The binder covers a largely greasy face of its target, the phage tail assembly protein from Mailhella. Helices supply most of that face, with methionine, leucine, isoleucine and alanine side chains, and loops around it add exposed backbone and a few polar or charged groups. The binder is a minibinder of 94 residues built from four helices. No binding has been measured here: the structures and the outcomes alike are computed.

Target sequence: MNDVTPVTVTLNYPVQFGDELVTELKFTRRVRFSDMVDASAGALSMGDMARIIGRLTGQDRQVIMRLEGDDIARVMEAATPFLGSGRTTGE

Starting binder sequence: SEEEERRVRRLVEEAERAIRRAQEVIREGGEGAEEIRRELRRFMERIVEEIRRLNPEATGVPRMLDSPDADDDLGQAIIQLQFLILLLLFLLSQ

Backbone model:
Amino acid sequence: MNDVTPVTVTLNYPVQFGDELVTELKFTRRVRFSDMVDASAGALSMGDMARIIGRLTGQDRQVIMRLEGDDIARVMEAATPFLGSGRTTGE
Amino acid sequence: SEEEERRVRRLVEEAERAIRRAQEVIREGGEGAEEIRRELRRFMERIVEEIRRLNPEATGVPRMLDSPDADDDLGQAIIQLQFLILLLLFLLSQ
Repeated sequence: MNDVTPVTVTLNYPVQFGDELVTELKFTRRVRFSDMVDASAGALSMGDMARIIGRLTGQDRQVIMRLEGDDIARVMEAATPFLGSGRTTGE
Repeated sequence: SEEEERRVRRLVEEAERAIRRAQEVIREGGEGAEEIRRELRRFMERIVEEIRRLNPEATGVPRMLDSPDADDDLGQAIIQLQFLILLLLFLLSQ
């Protein structure tokens, strides 16, 4: 089975969510259709991106919406390999 | 620089027009999907180059394009390109 290489993003600006302080986001799986269902109807918004990233990291969308500073770009960049179909080209 | 910003915004506008054409292809039953999918991938490559120029540490983005001949549906390509556009515009606004 082809495994995706996990990516952990340690936040420069940890996010307080309820009583928890989120210090990192971890991507361990590629996107599924169900992760993108809310984005199927038109232009992709930053809110849609937050929803998708939340699902891929197991975090509430509001954690993603509260990212600060350079963490926004760092997390979006880290997410890009996980938005593919997961098809393996390799030998 | 202002020339680089203007170039990037023009590229984004071109890519957004291609996305609208791709969405129309889907609504019309998929005729021409291979041609527009290839066009979207070419835009993805151009946008990735601009992302890497603005943020040389964007190592994950090139892996998204490992398979140039994707059997993916057109909808997935649209979302991938939209994601890259949002990232590029965010980096440009820094």

In the starting model, helix 4 of the binder does most of the work. Its Phe83 sits among the target's Leu44, Met49, Met76, Thr80 and Leu83. Leu86 lies against the target's Leu44, Ser45, Met46 and Met49, Leu87 against Ala73, Met76 and Glu77, and Phe90 against Ile72 and Ala73. Ile79 touches the target's Met36. Two glutamines on the same helix hydrogen-bond to target backbone, Gln80 at Leu83 and Gln82 at Gly42, and Gln82 also rests against Leu44. Elsewhere, the binder's Asn55 hydrogen-bonds to the target's Glu77, and Met64 on helix 3 touches Thr80. This design is the first baseline, and each variant below is compared with the baseline of its moment.

The first variant carries valine in place of Phe83, in helix 4. Predicted affinity after this mutation stands below that of the baseline. Phe83 touches five target residues, Leu44, Met49, Met76, Thr80 and Leu83, whereas the model can't place Val83 reliably. A likely reason is size: valine is much smaller than phenylalanine and has no ring to fill the same space. Phe83 stays in the baseline.

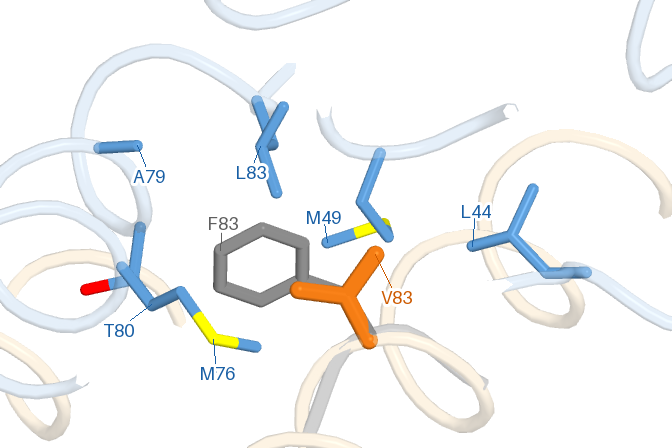
Valine in place of Phe83, laid onto the earlier design's pose, with the old side chain gray, the new one orange and the target's Leu44, Met49, Met76, Ala79, Thr80 and Leu83 blue. The close-ups each come from a single predicted structure, whose polar contacts are dashed; the description keeps to bonds found in a majority of the models.

The next variant puts glutamate in place of Leu86, one turn further along helix 4. The way I see it, this mutation is a predicted loss for binding. Leu86 lies against the target's Leu44, Ser45, Met46 and Met49, and the position of Glu86 is left uncertain by the model. The probable cost is a negative charge set against mostly nonpolar side chains. Leu86 is kept.

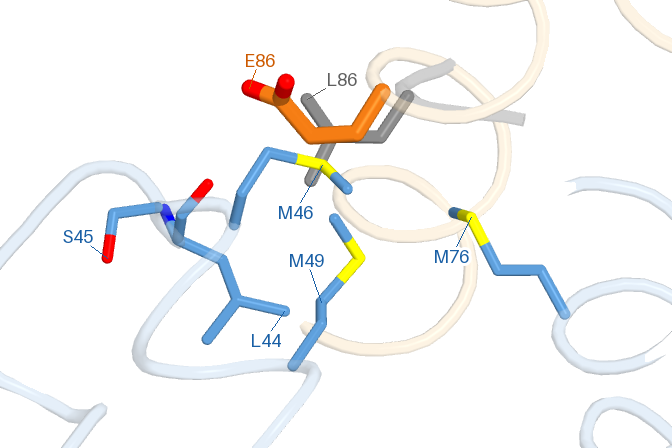
Glutamate in place of Leu86, shown with the target's Leu44, Ser45, Met46, Met49 and Met76.

On helix 3, a variant has leucine in place of Met64. Leucine 64 vs. the baseline: predicted stronger. Met64 touches the target's Thr80, while Leu64 leans on the target's Leu83 instead. The new contact pairs two nonpolar side chains, which may be part of the gain, though one contact traded for another is thin evidence. Leu64 is carried forward in the new baseline.

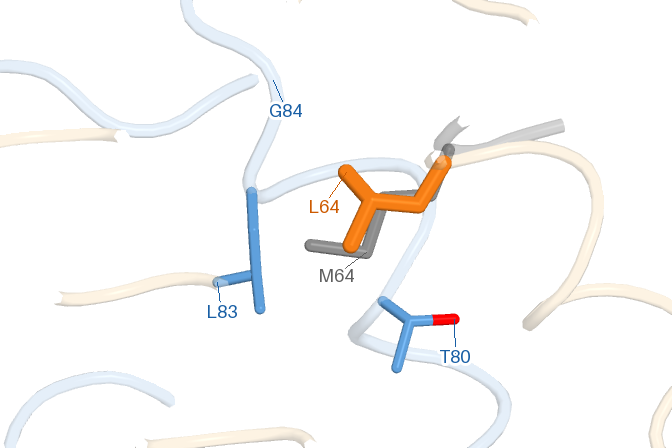
Leucine in place of Met64, shown with the target's Thr80, Leu83 and Gly84.

Position 86 comes up again, now with lysine in place of Leu86. With this mutation, the binder may well bind the target far less avidly, by the model's prediction. In the current baseline Leu86 rests on the target's Leu44 and Met46, and Lys86 has no dependable placement. As with glutamate, a charged group among nonpolar neighbours is a plausible cost, at least in this version of the binder. Leu86 remains.

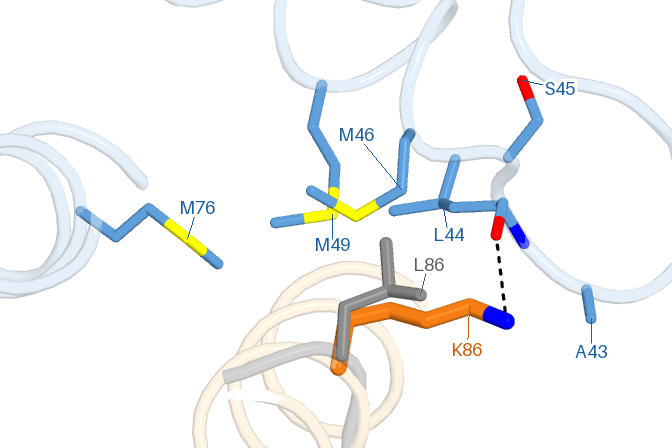
Lysine in place of Leu86, shown with the target's Ala43, Leu44, Ser45, Met46, Met49 and Met76.

Another variant combines three mutations: valine in place of Ile19 on helix 1, and, on helix 4, arginine in place of Gln76 and phenylalanine in place of Ile79. Predicted affinity after the three together stands above that of the baseline. Residue 19 has no steady contact with the target before or after. Gln76 hydrogen-bonds to the backbone of the target's Leu83; Arg76 keeps that bond and also lies against Ser85. Ile79 touches only the target's Met36, whereas Phe79 reaches Val31, Met36, Leu44, Ile52 and Leu83. The larger phenylalanine covering more nonpolar surface is the likeliest contributor, but nothing here separates the three. All of them join the baseline.

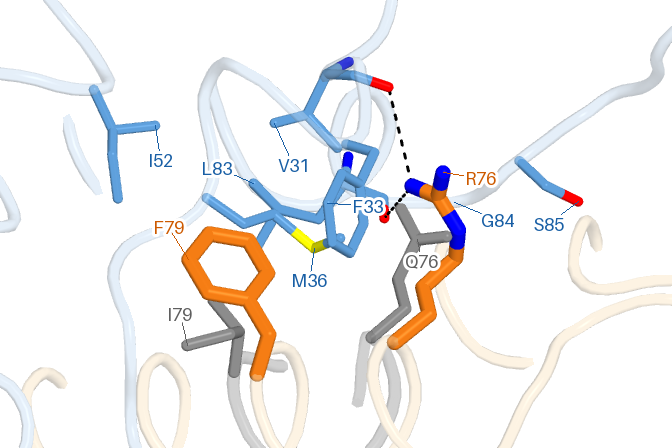
Arginine in place of Gln76 and phenylalanine in place of Ile79, shown with the target's Val31, Phe33, Met36, Ile52, Leu83, Gly84 and Ser85.

Next come tryptophan in place of Ser67, in the loop before helix 4, and phenylalanine in place of Leu87, on helix 4. The way I see it, the pair is a large predicted loss for binding. Both new side chains gain contacts: Trp67 touches the target's Leu83, where Ser67 has no steady partner, and Phe87 adds Ala73 and Thr80 to the Met76 and Glu77 that Leu87 already meets. Other contacts disappear, namely Val61 with Glu77, Phe83 with Leu44, and the hydrogen bond from Arg76 to the backbone of Leu83. Perhaps the two bulky side chains push their neighbours out of place. Which of them matters more is unknown, and neither is kept.

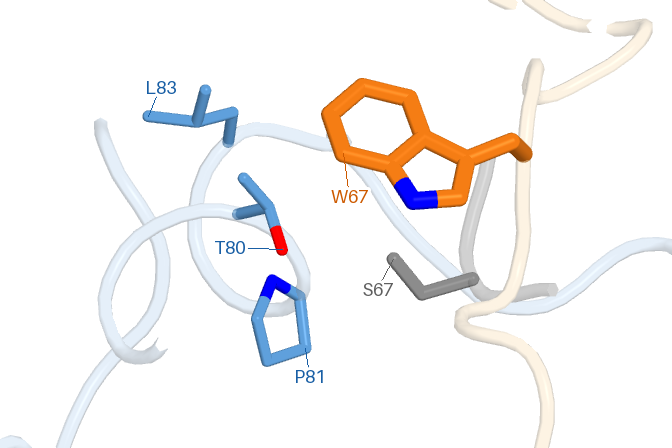
Tryptophan in place of Ser67, with the old binder laid onto the new pose and the target's Thr80, Pro81 and Leu83 drawn.

On helix 2, one variant has leucine in place of Ile36. Leucine 36 vs. the baseline: predicted equivalent. Neither side chain has a steady contact with the target, and the two are nonpolar and equal in size, so a flat result is unsurprising. Ile36 stays.

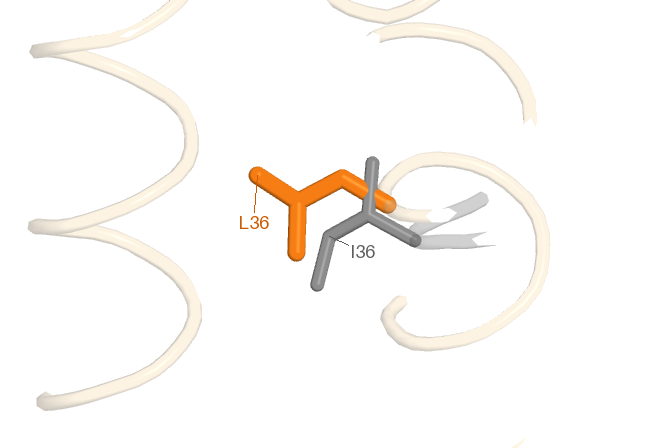
Leucine in place of Ile36, with no target residue close enough to be drawn.

Two neighbours on helix 3 change together in the following variant, with glutamate in place of Arg63 and arginine in place of Leu64. With this pair, the binder may well bind the target less avidly, as the model predicts it. Arg63 touches the target's Pro81 and Leu64 touches its Leu83; neither replacement holds any steady contact. Swapping nonpolar Leu64 for a charged side chain could account for some of the loss, but the share of each mutation can't be told apart. The baseline keeps Arg63 and Leu64.

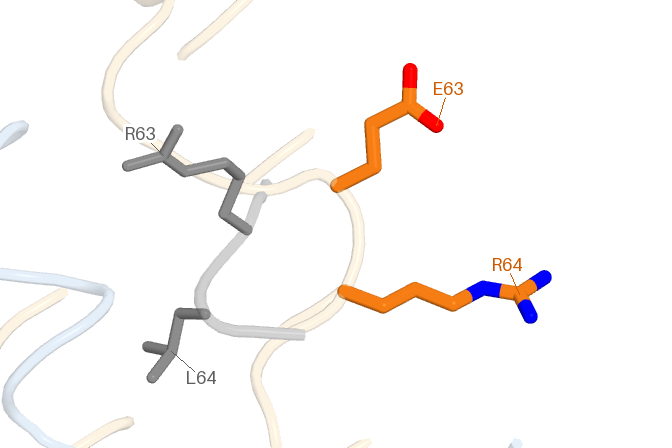
Arginine in place of Leu64 and glutamate in place of Arg63, with the old binder laid onto the new pose and no target residue close enough to be drawn.

The loop before helix 4 then takes leucine in place of Ser67 and tryptophan in place of Asp71. Predicted affinity after the two mutations stands far below that of the baseline. Ser67 has no steady target contact, but Asp71 forms a salt bridge with the target's Arg87. The model is unsure where either new side chain goes. Tryptophan carries no negative charge to pair with Arg87, which probably hurts, though the effect of Leu67 isn't isolated. Both original residues stay.

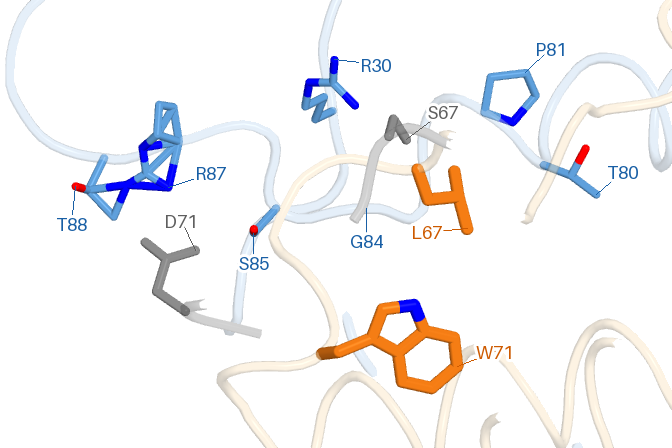
Tryptophan in place of Asp71 and leucine in place of Ser67, laid onto the earlier design's pose, with the target's Arg30, Thr80, Pro81, Gly84, Ser85, Arg87 and Thr88 drawn.

Tyrosine goes in twice at the start of helix 3, in place of Gly60 and in place of Val61. The way I see it, the double mutation is a predicted non-event for binding. Gly60 uses its own backbone to hydrogen-bond to the target's Thr80, a bond no longer seen with Tyr60, which instead lies against Val7, Glu77 and Ala78. Val61 touches the target's Glu77 and Thr80; Tyr61 keeps to Glu77 and adds a hydrogen bond to it. Contacts from Ala58 to Glu77 and from Leu64 to Leu83 vanish. Gains and losses may simply offset each other. Gly60 and Val61 remain in the baseline.

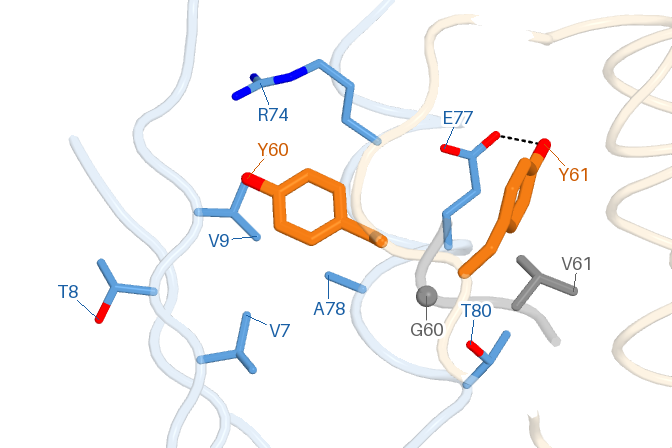
Tyrosine in place of Gly60 and of Val61, shown with the target's Val7, Thr8, Val9, Arg74, Glu77, Ala78 and Thr80.

A further triple variant has tyrosine in place of Arg27 on helix 1, with isoleucine in place of Arg76 and glutamate in place of Phe90 on helix 4. The triple mutant vs. the baseline: predicted far weaker. Residue 27 has no steady target contact either way. Arg76 hydrogen-bonds to the backbone of the target's Leu83 and lies against Ser85, while Ile76 only grazes Met36, Leu83 and Ser85. Phe90 rests on the target's Ile72 and Ala73, and Glu90 keeps Ile72 alone. Leu87 picks up Ala73, but Phe83 loses Leu44. Isoleucine's side chain can't hydrogen-bond, a plausible part of the cost, yet the three effects remain tangled. None is adopted.

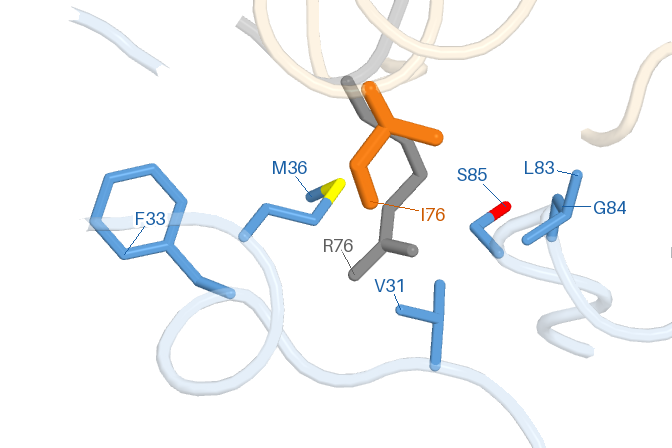
Isoleucine in place of Arg76, shown with the target's Val31, Phe33, Met36, Leu83, Gly84 and Ser85.

Helix 4 also hosts a variant with tryptophan in place of Gln82. With this mutation, the binder may well bind the target far less avidly, according to the prediction. Gln82 hydrogen-bonds to the backbone of the target's Gly42 and rests against Leu44. Trp82 keeps Leu44 and adds Ala43, but the hydrogen bond is gone, and Phe83 loses its contact with the target's Ile53. The extra nonpolar surface apparently doesn't make up for the lost polar contact. Gln82 stays.

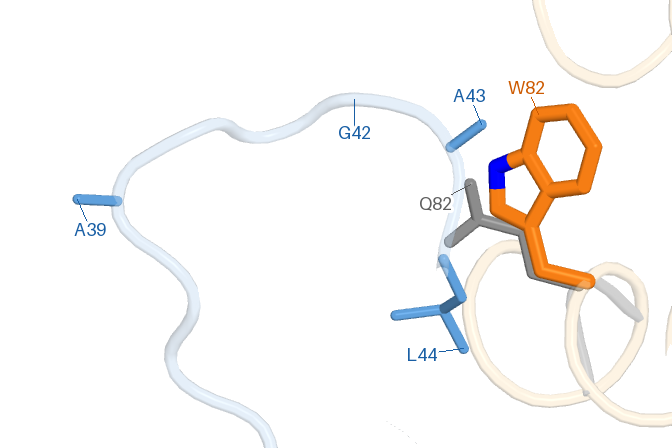
Tryptophan in place of Gln82, shown with the target's Ala39, Gly42, Ala43 and Leu44.

In the loop before helix 4, a variant has glutamate in place of Asp72. Predicted affinity after this mutation stands above that of the baseline. Asp72 hydrogen-bonds to the target's Ser85. Glu72 keeps that bond, adds one to the backbone of Ser85, and lies against the same residue. Glutamate has the same charge with a slightly longer side chain, and the extra reach probably helps. Glu72 becomes part of the baseline.

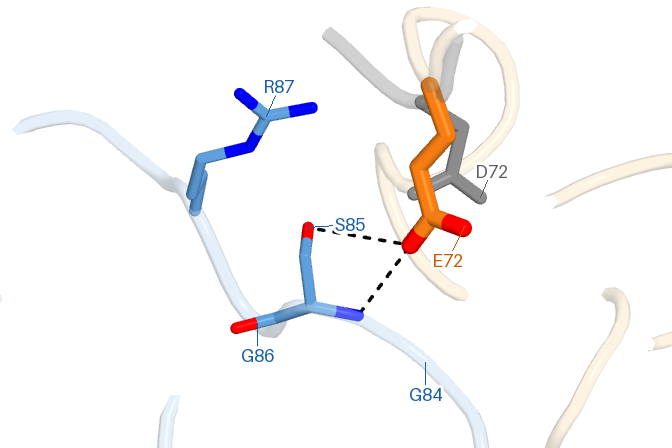
Glutamate in place of Asp72, shown with the target's Gly84, Ser85, Gly86 and Arg87.

Two helix 4 positions seen earlier now change together, with isoleucine in place of Phe83 and glutamine in place of Leu86. The way I see it, the pair is a large predicted loss for binding. Phe83 now touches six target residues, Leu44, Met49, Ile53, Met76, Thr80 and Leu83, and Leu86 touches Met46, Met49 and Met76. The model commits to no position for either replacement. Isoleucine is smaller than phenylalanine and glutamine is more polar than leucine, so both may contribute. Phe83 and Leu86 are retained.

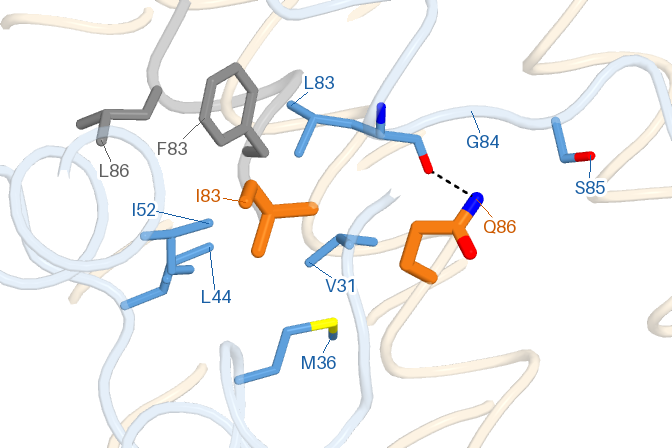
Isoleucine in place of Phe83 and glutamine in place of Leu86, shown with the target's Val31, Met36, Leu44, Ile52, Leu83, Gly84 and Ser85.

Another double variant has serine in place of Asp69, in the loop, and valine in place of Phe90, near the end of helix 4. The double mutant vs. the baseline: predicted stronger. Asp69 lies against the target's Gly84 and hydrogen-bonds to both the side chain and the backbone of Ser85, and Ser69 has no steady contact at all. Phe90 rests on the target's Ile72 and Ala73; Val90 keeps Ala73 and exchanges Ile72 for Met46. On balance contacts are lost, so they don't explain the gain, and the two mutations can't be credited separately. Both enter the baseline.

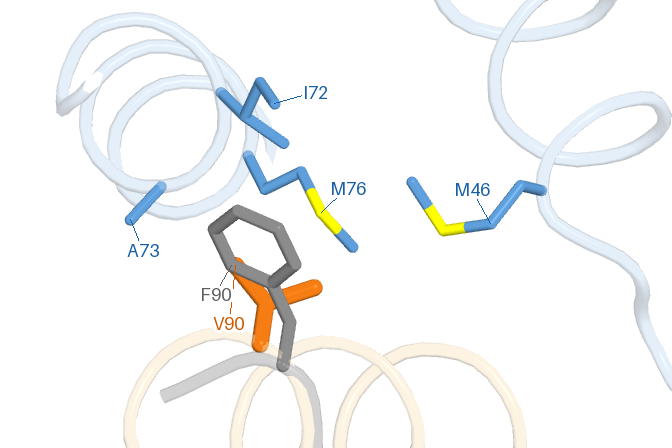
Valine in place of Phe90, shown with the target's Met46, Ile72, Ala73 and Met76.

Lysine in place of Leu86 returns, this time in the updated baseline. With this mutation, the binder may well bind the target just as before, the model predicts. Leu86 touches the target's Met46, Met49 and Met76, and Lys86 holds on to Met49 only. Phe83 also loses Leu44, and Val90 loses Met46. Lysine's long carbon chain may preserve some nonpolar contact, but the contacts don't show why the same mutation costs so much in the earlier background. Leu86 stays.

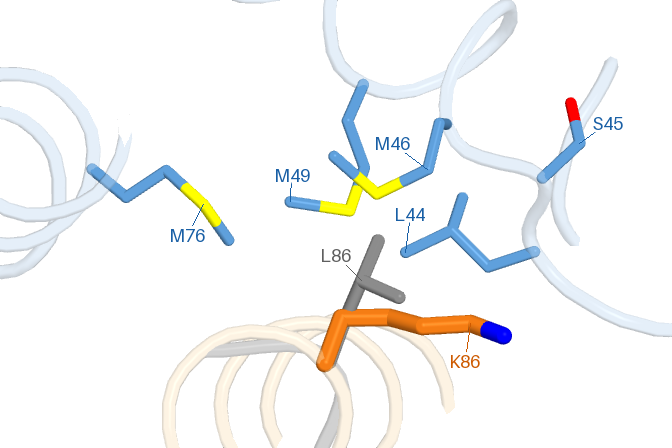
Lysine in place of Leu86 in the updated baseline, shown with the target's Leu44, Ser45, Met46, Met49 and Met76.

On helix 2, alanine stands in place of Leu40 in the next variant. Predicted affinity after this mutation stands level with that of the baseline. Residue 40 has no steady target contact in either form, which fits a flat result. The one recorded shift is at Phe79, which gains a contact with the target's Ala39. Leu40 is kept.

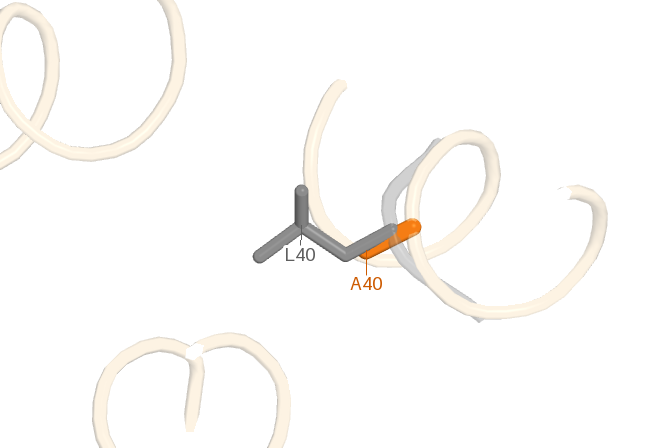
Alanine in place of Leu40, with no target residue close enough to be drawn.

Isoleucine in place of Phe83 is then tried alone. The way I see it, this single mutation is a large predicted loss for binding. Phe83 has its six target partners, Leu44, Met49, Ile53, Met76, Thr80 and Leu83, and Ile83 gets no clear placement. So isoleucine at 83 is enough by itself for a large predicted drop, without any change at 86. Like valine, it is smaller than phenylalanine and lacks the ring. Phe83 stays.

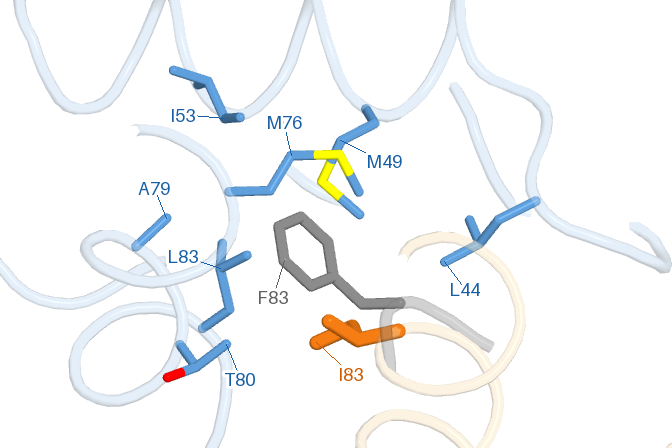
Isoleucine in place of Phe83, shown with the target's Leu44, Met49, Ile53, Met76, Ala79, Thr80 and Leu83.

One more triple variant has lysine in place of Leu64 on helix 3, with methionine in place of both Arg76 and Phe83 on helix 4. The triple mutant vs. the baseline: predicted far weaker. Leu64 touches the target's Leu83, and Lys64 has no steady partner. Arg76 hydrogen-bonds to the backbone of the target's Val31 and Leu83 and lies against Met36 and Ser85; Met76 keeps only nonpolar contact with Val31 and Met36. Met83 retains Leu44, Met49 and Leu83 but loses Ile53, Met76 and Thr80. Nearby, Pro62 gains Thr80, and Leu86 swaps Met49 and Met76 for Leu44. Losing the arginine's hydrogen bonds is a plausible cost, but the blame can't be divided among the three. The baseline is unchanged.

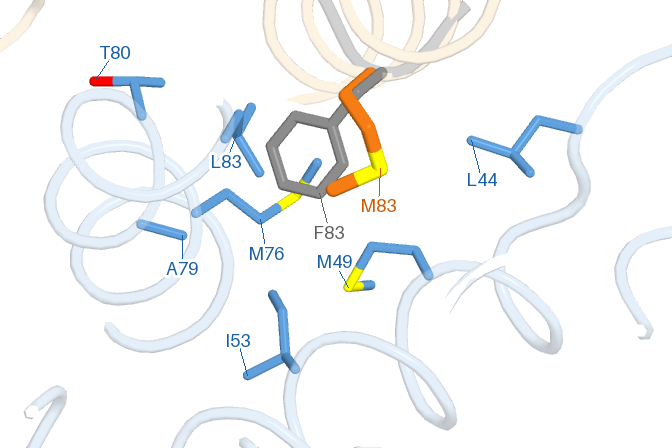
Methionine in place of Phe83, shown with the target's Leu44, Met49, Ile53, Met76, Ala79, Thr80 and Leu83.

The best design overall is therefore the baseline set by Ser69 and Val90, which also carries Val19, Leu64, Glu72, Arg76 and Phe79. It is predicted to bind far more strongly than the starting design.

Final binder sequence: SEEEERRVRRLVEEAERAVRRAQEVIREGGEGAEEIRRELRRFMERIVEEIRRLNPEATGVPRLLDSPSADEDLGRAIFQLQFLILLLLVLLSQ

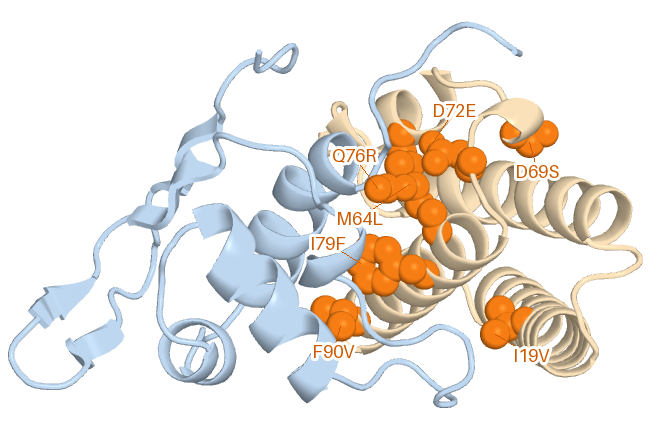
The whole final complex, with the target in pale blue, the binder in pale orange and the side chains that differ from the start as orange spheres.

What this target wants from a binder, as far as the predictions go, is a helix that presents nonpolar side chains to its greasy face and polar ones to the backbone at its edges. Position 83 is the clearest case. The predictions favor phenylalanine there, in the pocket lined by the target's Leu44, Met49, Ile53, Met76, Thr80 and Leu83; valine and isoleucine each lose on their own, and methionine appears only in a losing combination. Position 79 seems to suit phenylalanine too, though it arrives with two other mutations. At 64, leucine is favored over methionine, and charged replacements appear only in losing combinations.

Leucine is the safer choice at 86: glutamate is predicted to be worse, while lysine is costly in one background and neutral in another. Position 90 accepts valine, in a pair that gains.

Polar positions deserve equal care. The predictions favor glutamine at 82, bonded to the backbone of the target's Gly42, over a larger aromatic. They favor glutamate at 72, within reach of the target's Ser85. Arginine at 76 looks useful for its hydrogen bonds to target backbone, and Asp71 for its salt bridge with the target's Arg87, although the evidence for both comes from combined mutations. Large nonpolar side chains at 67 are best avoided for now, with the same reservation. Positions 36 and 40, which don't touch the target, tolerate the modest nonpolar changes tried there and offer little to gain.